A leucine followed by four aspartates in a row marks this site on an outer membrane protein beta-barrel domain-containing protein from Oceanospirillales, placing a greasy side chain beside a strongly acidic stretch of loop. The binder is an antibody Fv. All structures and outcomes here come from computational prediction, and real binding may differ.

Target sequence: MRSAATMVLSLLVLSLPAHGEEQTRTSIYTGYYDATPDGGHYFGLGLGGDLQFNEIEYGTNRDTRQVAFYGTYQVPLFRDYAHALLGVGFANFILDDDDFWARVTPDVALIKGGANLRVLGPLYIEALAENSYFGTERADYKLQLRLNF

Starting design: VH: DVQLQESGPSLVKPSQTLSLTCSVTGDSSKSKTISWIRKFPGNRLEYMGFVVNELFMRYNPSLKSRISITRDTSKNQYYLDLNSVTTEDTATYYCANYSGSYWGQGTLVTVSA VL: DIVLTQSPATLSVTPGNSVSLSCRASQSISSFLHWYQQKSHESPRLLIKYASTLMSGIPSRFSGSGSGTDFTLSINSVETEDFGMYFCQQSIQRIHTFGGGTKLEIK

Modelled complex:
């Protein structure tokens, strides 16, 4: 609990609006795993440029807390209204309250792909499929809402 | 507080499957990840593996083709299946939470013809 | 695989004296080292987690130190209830390993 709260507070500080550089972008997002039988909810932060950025994400998947890190790339499909998304990363499950901060070896490697659409101003709806190395080849499906600053 | 208790047969014949149950009572929030550990004659401990959910479990490579650890969340029970046992699988079997702060009492399983 | 080597295998001590038990890892495990006590006919009891953090309810005469590859469990003024087996365990890998144990016995 304290480790997760510390993580959330640190992420909130990093999500403060970026200054006026056109290529630097901060975002926050929240979403849902459509993972049978148990779904999950998560939120994340993005920092980098418009087309290439890093993300840190916290949430639950199948009743298990996790933190994920991504390098994410997007390709314009129609001006700035729609993009294809591709991300690679890794996640650690939090199996003990102090486990996250001390562990350097990832539990799973992650690959995600999908697309987004601009809904209103800086707000995007994003749909992704994510392969998991849980020892299965089953994809997790994610639906998320991203706000750019 | 959480309490763990192992149950199952105390005698298994070679080549059969050893099946044990870990029953968890009390505050289940402290025991969502369950491990199985065994202690051989001679006081050697071996960590067998753990289960978190249907998609996340990890097994000791020395046992990988023979072991299965599963859970039934509706009964708050966790299961160990060890296939094709030999006399070298004779040990006291424990279940514990992942951090090792709560252990069952252990159950001695003897593999003998 | 990470091998944990405990020494000595047996340690005889008169109650009231202090002892130190050693655990050496075959490669660095940072501070992911835990100490357990197991008395005859009992389940293991976690004494110290993360090398030096004493578990609730464990007497303050127990302490742990070390990081990387060399770890020590110290018992200040051994009491009669302290005799039994002591195991170290690494958790830097998801599949843990245990040391071979040190038997603490009355001299």
């Amino acid at each position: 609990m304290r480790s997760a709260a510390t993580m959330v507070l640190s992420l909130l500080v990093l999500s403060l609006p970026a200054h006026g550089e056109e290529q630097t972008r901060t975002s926050i997002y929240t979403g849902y795993y459509d993972a049978t039988p148990d779904g999950g909810h998560y939120f994340g932060l993005g920092l980098g440029g418009d087309l290439q950025f890093n993300e840190i994400e916290y949430g639950t998947n199948r009743d298990t807390r996790q933190v994920a890190f991504y390098g994410t790339y997007q390709v314009p499909l129609f001006r700035d209204y729609a993009h294809a998304l591709l991300g690679v990363g890794f996640a650690n499950f939090i199996l003990d309250d102090d486990d996250f901060w001390a562990r350097v070896t990832p539990d799973v490697a992650l690959i995600k792909g999908g697309a987004n659409l601009r809904v209103l101003g800086p707000l995007y709806i994003e749909a992704l499929a994510e392969n998991s190395y849980f020892g299965t080849e089953r994809a997790d499906y994610k639906l998320q809402l991203r706000l750019n600053f | 507080d959480v309490q763990l208790q192992e149950s199952g047969p105390s005698l298994v014949k070679p080549s059969q499957t050893l099946s044990l149950t870990c029953s968890v009572t009390g505050d289940s929030s402290k025991s969502k990840t369950i491990s199985w550990i065994r202690k051989f004659p001679g006081n050697r401990l071996e960590y067998m593996g753990f289960v978190v959910n249907e998609l996340f479990m990890r097994y000791n490579p020395s046992l990988k083709s023979r072991i299965s650890i599963t859970r039934d969340t509706s009964k708050n029970q966790y299961y160990l299946d060890l296939n094709s046992v030999t006399t070298e699988d004779t040990a006291t079997y424990y279940c514990a939470n992942y951090s090792g702060s709560y252990w069952g009492q252990g159950t001695l399983v003897t593999v003998s013809a | 695989d990470i091998v944990l080597t405990q020494s000595p295998a047996t340690l005889s001590v008169t109650p009231g004296n202090s002892v130190s038990l050693s655990c050496r890892a075959s490669q660095s495990i940072s501070s992911f080292l835990h100490w357990y006590q197991q008395k005859s006919h009992e389940s293991p009891r976690l004494l110290i987690k993360y090398a030096s953090t004493l578990m609730s309810g464990i007497p303050s005469r127990f302490s742990g130190s070390g990081s990387g590859t060399d770890f020590t469990l110290s018992i200040n003024s051994v009491e009669t209830e302290d005799f039994g087996m002591y195991f170290c365990q690494q958790s830097i890998q998801r599949i843990h390993t245990f040391g071979g144990g040190t038997k603490l016995e009355i001299k």

H: and L: denote the antibody's heavy and light chains, each numbered sequentially, and unprefixed residues belong to the target. At the outset, H:F50, H:V52 and H:Y98 gather around that leucine, L95, while L:R94 pairs with D99 and D107. Each mutant is compared with the incumbent, the best design so far, which is initially the starting design.

What does H:Y98R do? It underperforms in silico and is set aside. The CDR-H3 tyrosine rests against L95. Arginine keeps that contact, reaches D97 and forms a salt bridge with D98, but it also lies near the positive R103, whose backbone hydrogen bond with L:S91 disappears. Repulsion may outweigh the new charge pair.

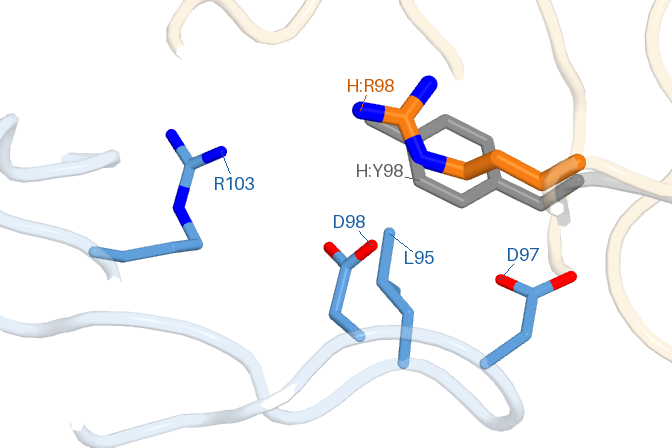
H:Y98R near L95, D97, D98 and R103, with the old side chain gray, the new one orange and target residues blue. Here and below, any dashes link polar atoms that lie close in one sampled model; the discussion ignores those that don't recur across predictions.

How does H:F56P/H:Y98F fare? Predicted binding is greatly reduced. In the incumbent, H:F56 of CDR-H2 lies against the strand residues F93 and D107, and H:Y98 against L95. The mutant cannot be placed reliably, so its contacts are unknown. Proline removes an aromatic surface and constrains the backbone, a plausible cause, though the two replacements are not separated.

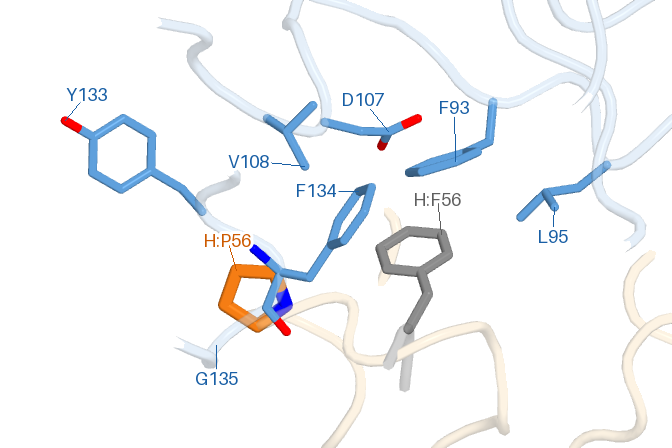
H:F56P laid onto the earlier design's pose, near F93, L95, D107 and F134.

What follows from H:S99Y? This mutant is expected to be a weaker binder. The small CDR-H3 serine fits against D96, which tyrosine only grazes, and L:R94 loses its salt bridge to D99. A bulky ring probably sits poorly against the acidic loop.

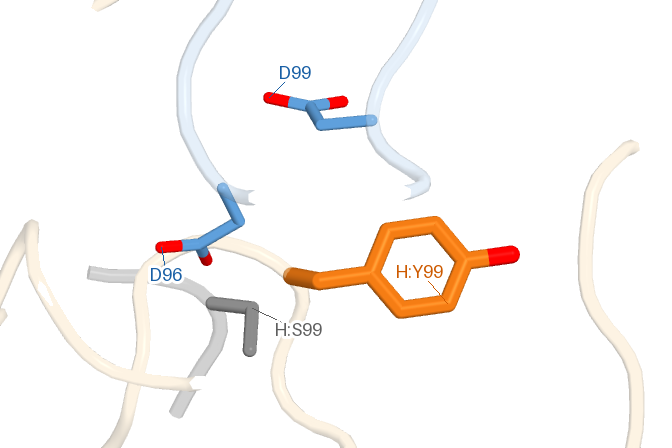
H:S99Y with D96 and D99.

How does L:S91F compare? Predicted binding is essentially unchanged, and the incumbent stays. The backbone hydrogen bond from this CDR-L3 position to R103 fades to a marginal contact, while L:K49 settles against D98. Either the bond matters little or the new contact compensates.

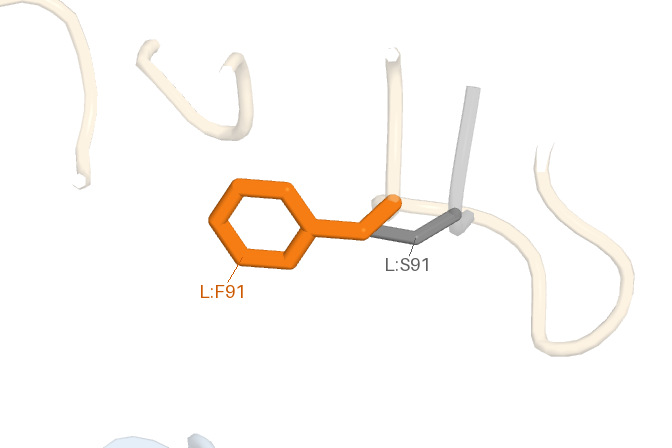
L:S91F, with no target residue close enough to be drawn.

What about L:Y50K? It performs about as well as the incumbent in silico and is not kept. The CDR-L2 tyrosine only brushes D98 and D99. Lysine hydrogen-bonds to the D98 backbone but forms no salt bridge, so a positive charge near aspartates is no guarantee of a gain.

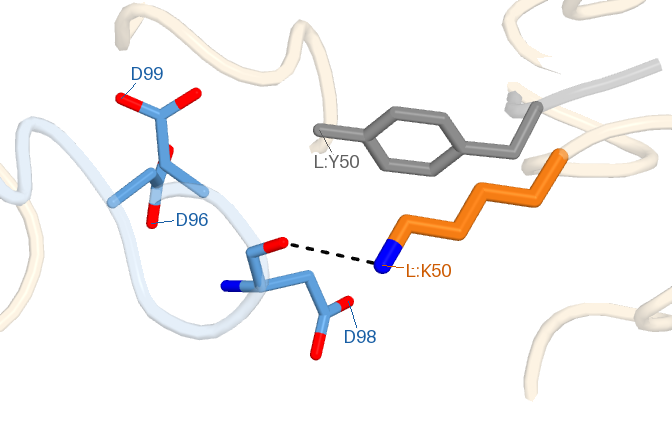
L:Y50K with D96, D98 and D99.

What happens with L:F32G? Predicted binding stays level, and the replacement is dropped. Removing the CDR-L1 ring ends its contact with A102, and L:S91 loses its bond to R103, while L:Y50 gains one to the D99 backbone. This edge of the interface seems able to trade contacts.

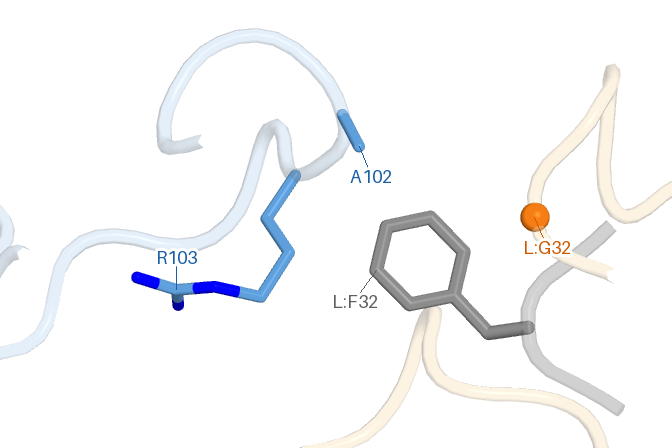
L:F32G with A102 and R103.

Where does H:F50L leave the design? It is predicted neither to strengthen nor to weaken binding appreciably, so phenylalanine stays. At this CDR-H2 position, leucine scarcely reaches L95, which the ring contacted. The pose shifts, and new hydrogen bonds from H:Y98 to D96 and L:Y50 to D99 may offset the loss of that packing and of the L:R94 salt bridge to D99.

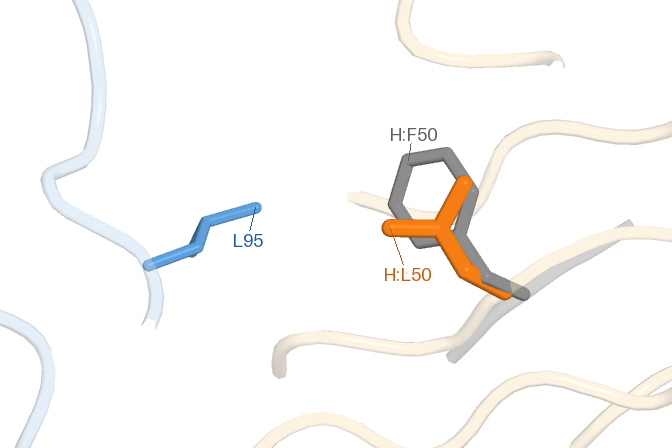
H:F50L with L95.

What is the effect of H:V52N? Predicted binding is about the same, leaving the incumbent in place. The CDR-H2 valine touches T64 and L95, whereas asparagine retains only L95. Meanwhile H:F56 gains contact with L95, and L:K49 with D98. A small polar side chain appears tolerable here.

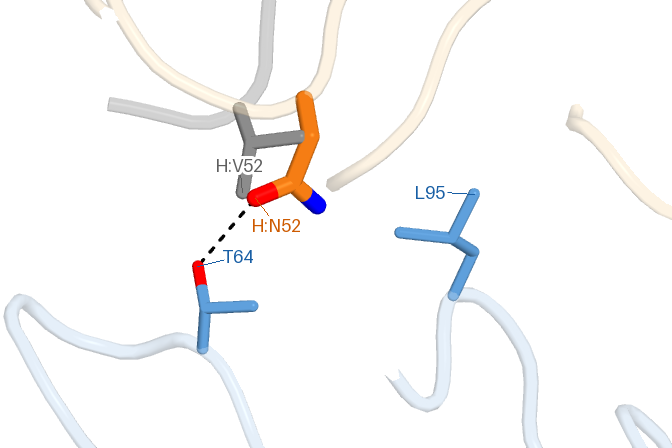
H:V52N with T64 and L95.

How do H:F50L/H:Y98F behave together? The mutant underperforms in silico. H:L50 has no lasting contact with the target, although H:F98 still meets L95. Since H:F50L alone was neutral, the cost probably comes from losing the tyrosine hydroxyl or from trimming two neighbors of L95 at once.

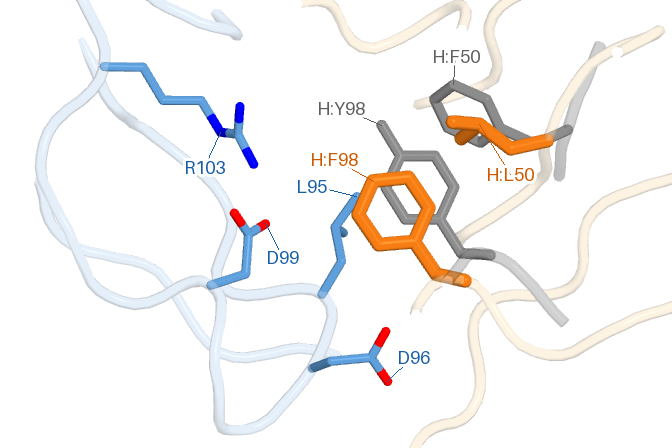
H:F50L/H:Y98F with L95, D96, D99 and R103.

What comes of H:K32R/H:V52L? Predicted binding is improved, and this mutant becomes the incumbent. H:L52 keeps the valine's contacts with T64 and L95 and extends to D63 and F134. Nearby, H:F56 picks up L95 and H:Y98 picks up D99. In CDR-H1, arginine only skims R62 and D63, much as lysine skimmed D63. Fuller packing by the longer leucine is a likely explanation, but neither replacement is tested alone.

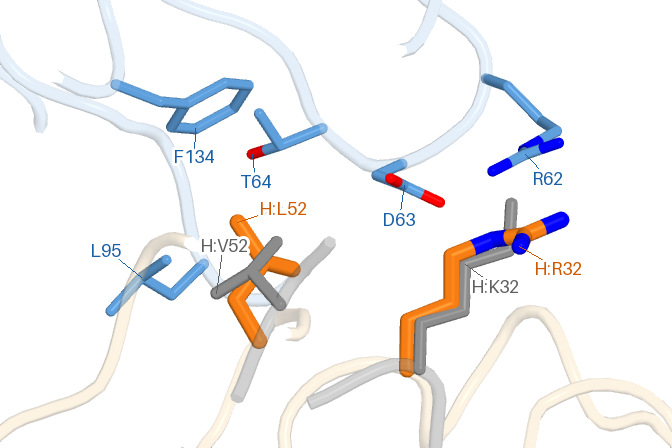
H:K32R/H:V52L with R62, D63, T64, L95 and F134.

What does L:K49H change? Predicted binding is practically unaltered, and lysine is retained. This framework lysine lies against D98 and forms a salt bridge with it. Histidine, usually uncharged, keeps only the packing, suggesting that the charge pair contributes little.

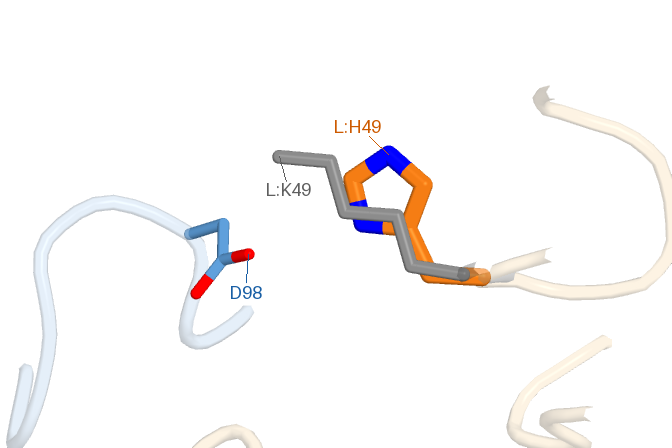
L:K49H with D98.

How does H:L52H/L:I95L perform? It is predicted to weaken binding. Histidine hydrogen-bonds to T64 and still touches L95, but gives up the leucine's packing with D63 and F134. The bond from H:N53 to D63 and the contact of H:Y98 with D99 also go. Position L:95 in CDR-L3 has no consistent target contact in either form, so suspicion falls mainly on the histidine.

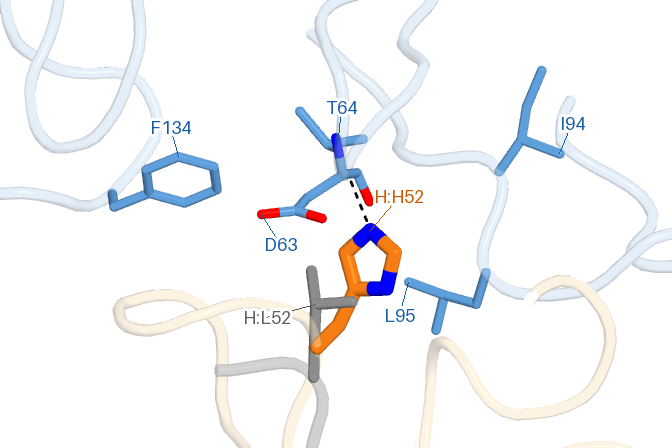
H:L52H with D63, T64, L95 and F134.

What is expected of H:N97Y/H:Y98K? It is expected to be a much weaker binder. In CDR-H3, H:N97 hydrogen-bonds to D96 while H:Y98 lies against L95, D96 and D99. Their replacements hardly reach the loop. Hydrogen bonds from H:T33 to L95 and H:S99 to D96 vanish too, as does H:L52 packing with F134. The loop seems to need a close fit that positive charge cannot replace, though the two effects cannot be separated.

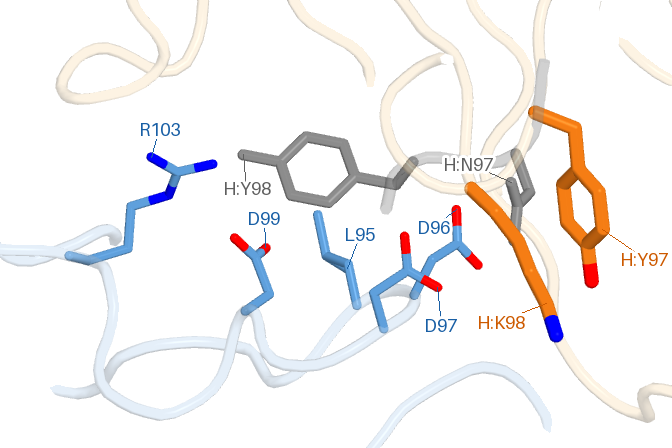
H:N97Y/H:Y98K with L95, D96, D97 and D99.

What results from L:K49H/L:I92Y? The mutant roughly matches the incumbent in silico and is not adopted. Histidine again touches D98 without a salt bridge, and H:R32 gains a bond to the R62 backbone. Position L:92 in CDR-L3 hydrogen-bonds to R103 through its own backbone, which may explain why tyrosine serves as well as isoleucine.

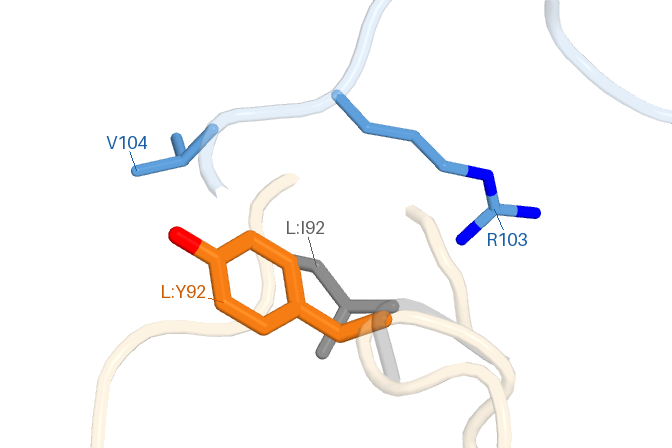
L:I92Y with R103 and V104.

How does H:L52K/L:R94M turn out? It underperforms by a wide margin in silico. L:R94 in CDR-L3 bridges D99 and D107, hydrogen-bonds to the F93 backbone and rests on L95 and R103. Methionine touches F93, R103 and D107 but makes none of those polar links. H:K52 bonds to the D63 backbone and keeps T64, yet leaves L95 and F134. Both the lost charge pairs and the lost hydrophobic packing could contribute, and new hydrogen bonds to D98 and D99 elsewhere do not make up the difference.

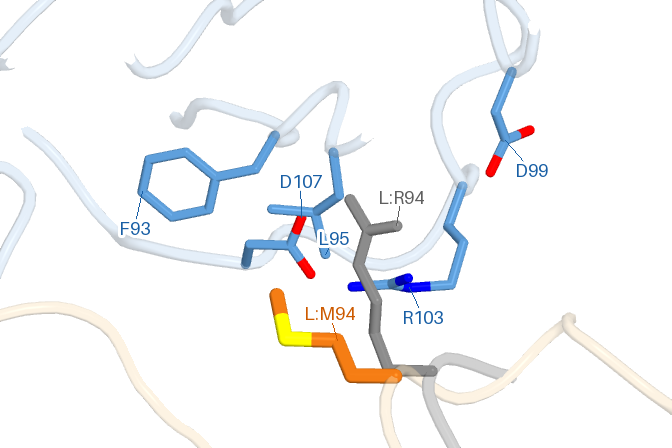
L:R94M with F93, L95, D99, R103 and D107.

What does H:F56Y do? It is predicted to strengthen binding and takes over as the incumbent. The ring stays against F93 and F134 but no longer meets L95 or D107. H:L55 gains contact with T36, while H:E54 comes near the like-charged D63. No hydrogen bond appears for the added hydroxyl, and these contacts do not clearly explain the gain.

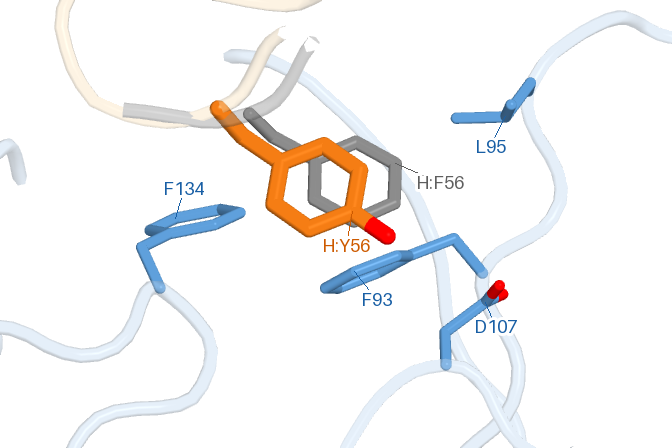
H:F56Y with F93, L95, D107 and F134.

How does H:Y56E/L:R94T compare? Predicted binding is sharply reduced. Glutamate still touches F93 and F134, but offers these rings a charge in place of an aromatic face. The short threonine loses the arginine's salt bridges and hydrogen bond, and only brushes V104. The pose moves, pulling H:L52 and H:N53 off D63. Either replacement could be responsible, although both mutants lacking L:R94 fare poorly.

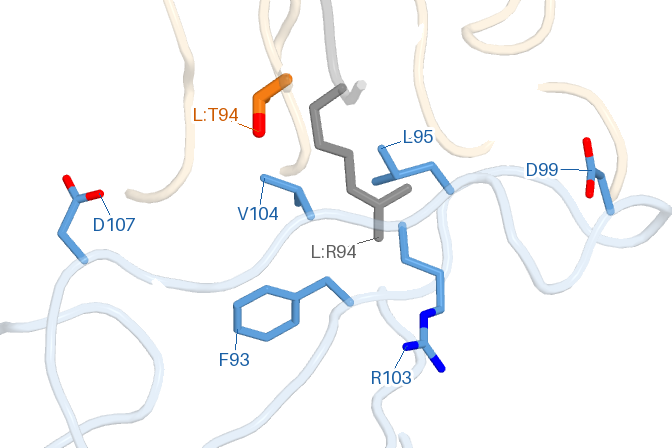
L:R94T with F93, D99, R103, V104 and D107.

The best design overall carries H:K32R/H:V52L/H:F56Y. It far outperforms the starting design in silico, and its interface is modelled with confidence.

Final design: VH: DVQLQESGPSLVKPSQTLSLTCSVTGDSSKSRTISWIRKFPGNRLEYMGFVLNELYMRYNPSLKSRISITRDTSKNQYYLDLNSVTTEDTATYYCANYSGSYWGQGTLVTVSA VL: DIVLTQSPATLSVTPGNSVSLSCRASQSISSFLHWYQQKSHESPRLLIKYASTLMSGIPSRFSGSGSGTDFTLSINSVETEDFGMYFCQQSIQRIHTFGGGTKLEIK

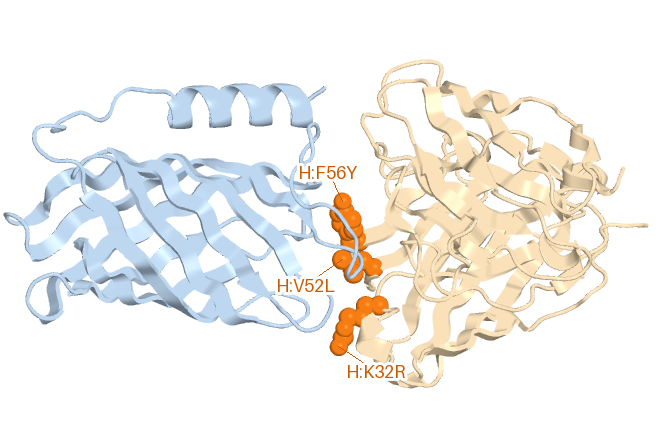
The final complex, with the target pale blue, the binder pale orange and side chains that differ from the start as orange spheres.

The predictions favor hydrophobic cover for L95, F93 and F134: leucine at H:52, tyrosine at H:56 and H:98, and H:F50 alongside. Around that core they favor well-placed polar groups, with L:R94 bridging D99 and D107, the compact H:N97 and H:S99 bonding to D96, and H:R32 and H:N53 meeting R62 and D63. Support for H:R32, H:L52, H:N97 and L:R94 comes from paired replacements, so their individual shares remain uncertain. Light-chain positions L:32, L:49, L:50, L:91 and L:92 tolerate the changes tried.

The predictions argue against a bulky ring at H:99 and a positive charge at H:98, despite the acidic loop nearby. With less certainty about the individual cause, they also disfavor histidine or lysine at H:52, proline or glutamate at H:56, tyrosine at H:97, and giving up the arginine at L:94.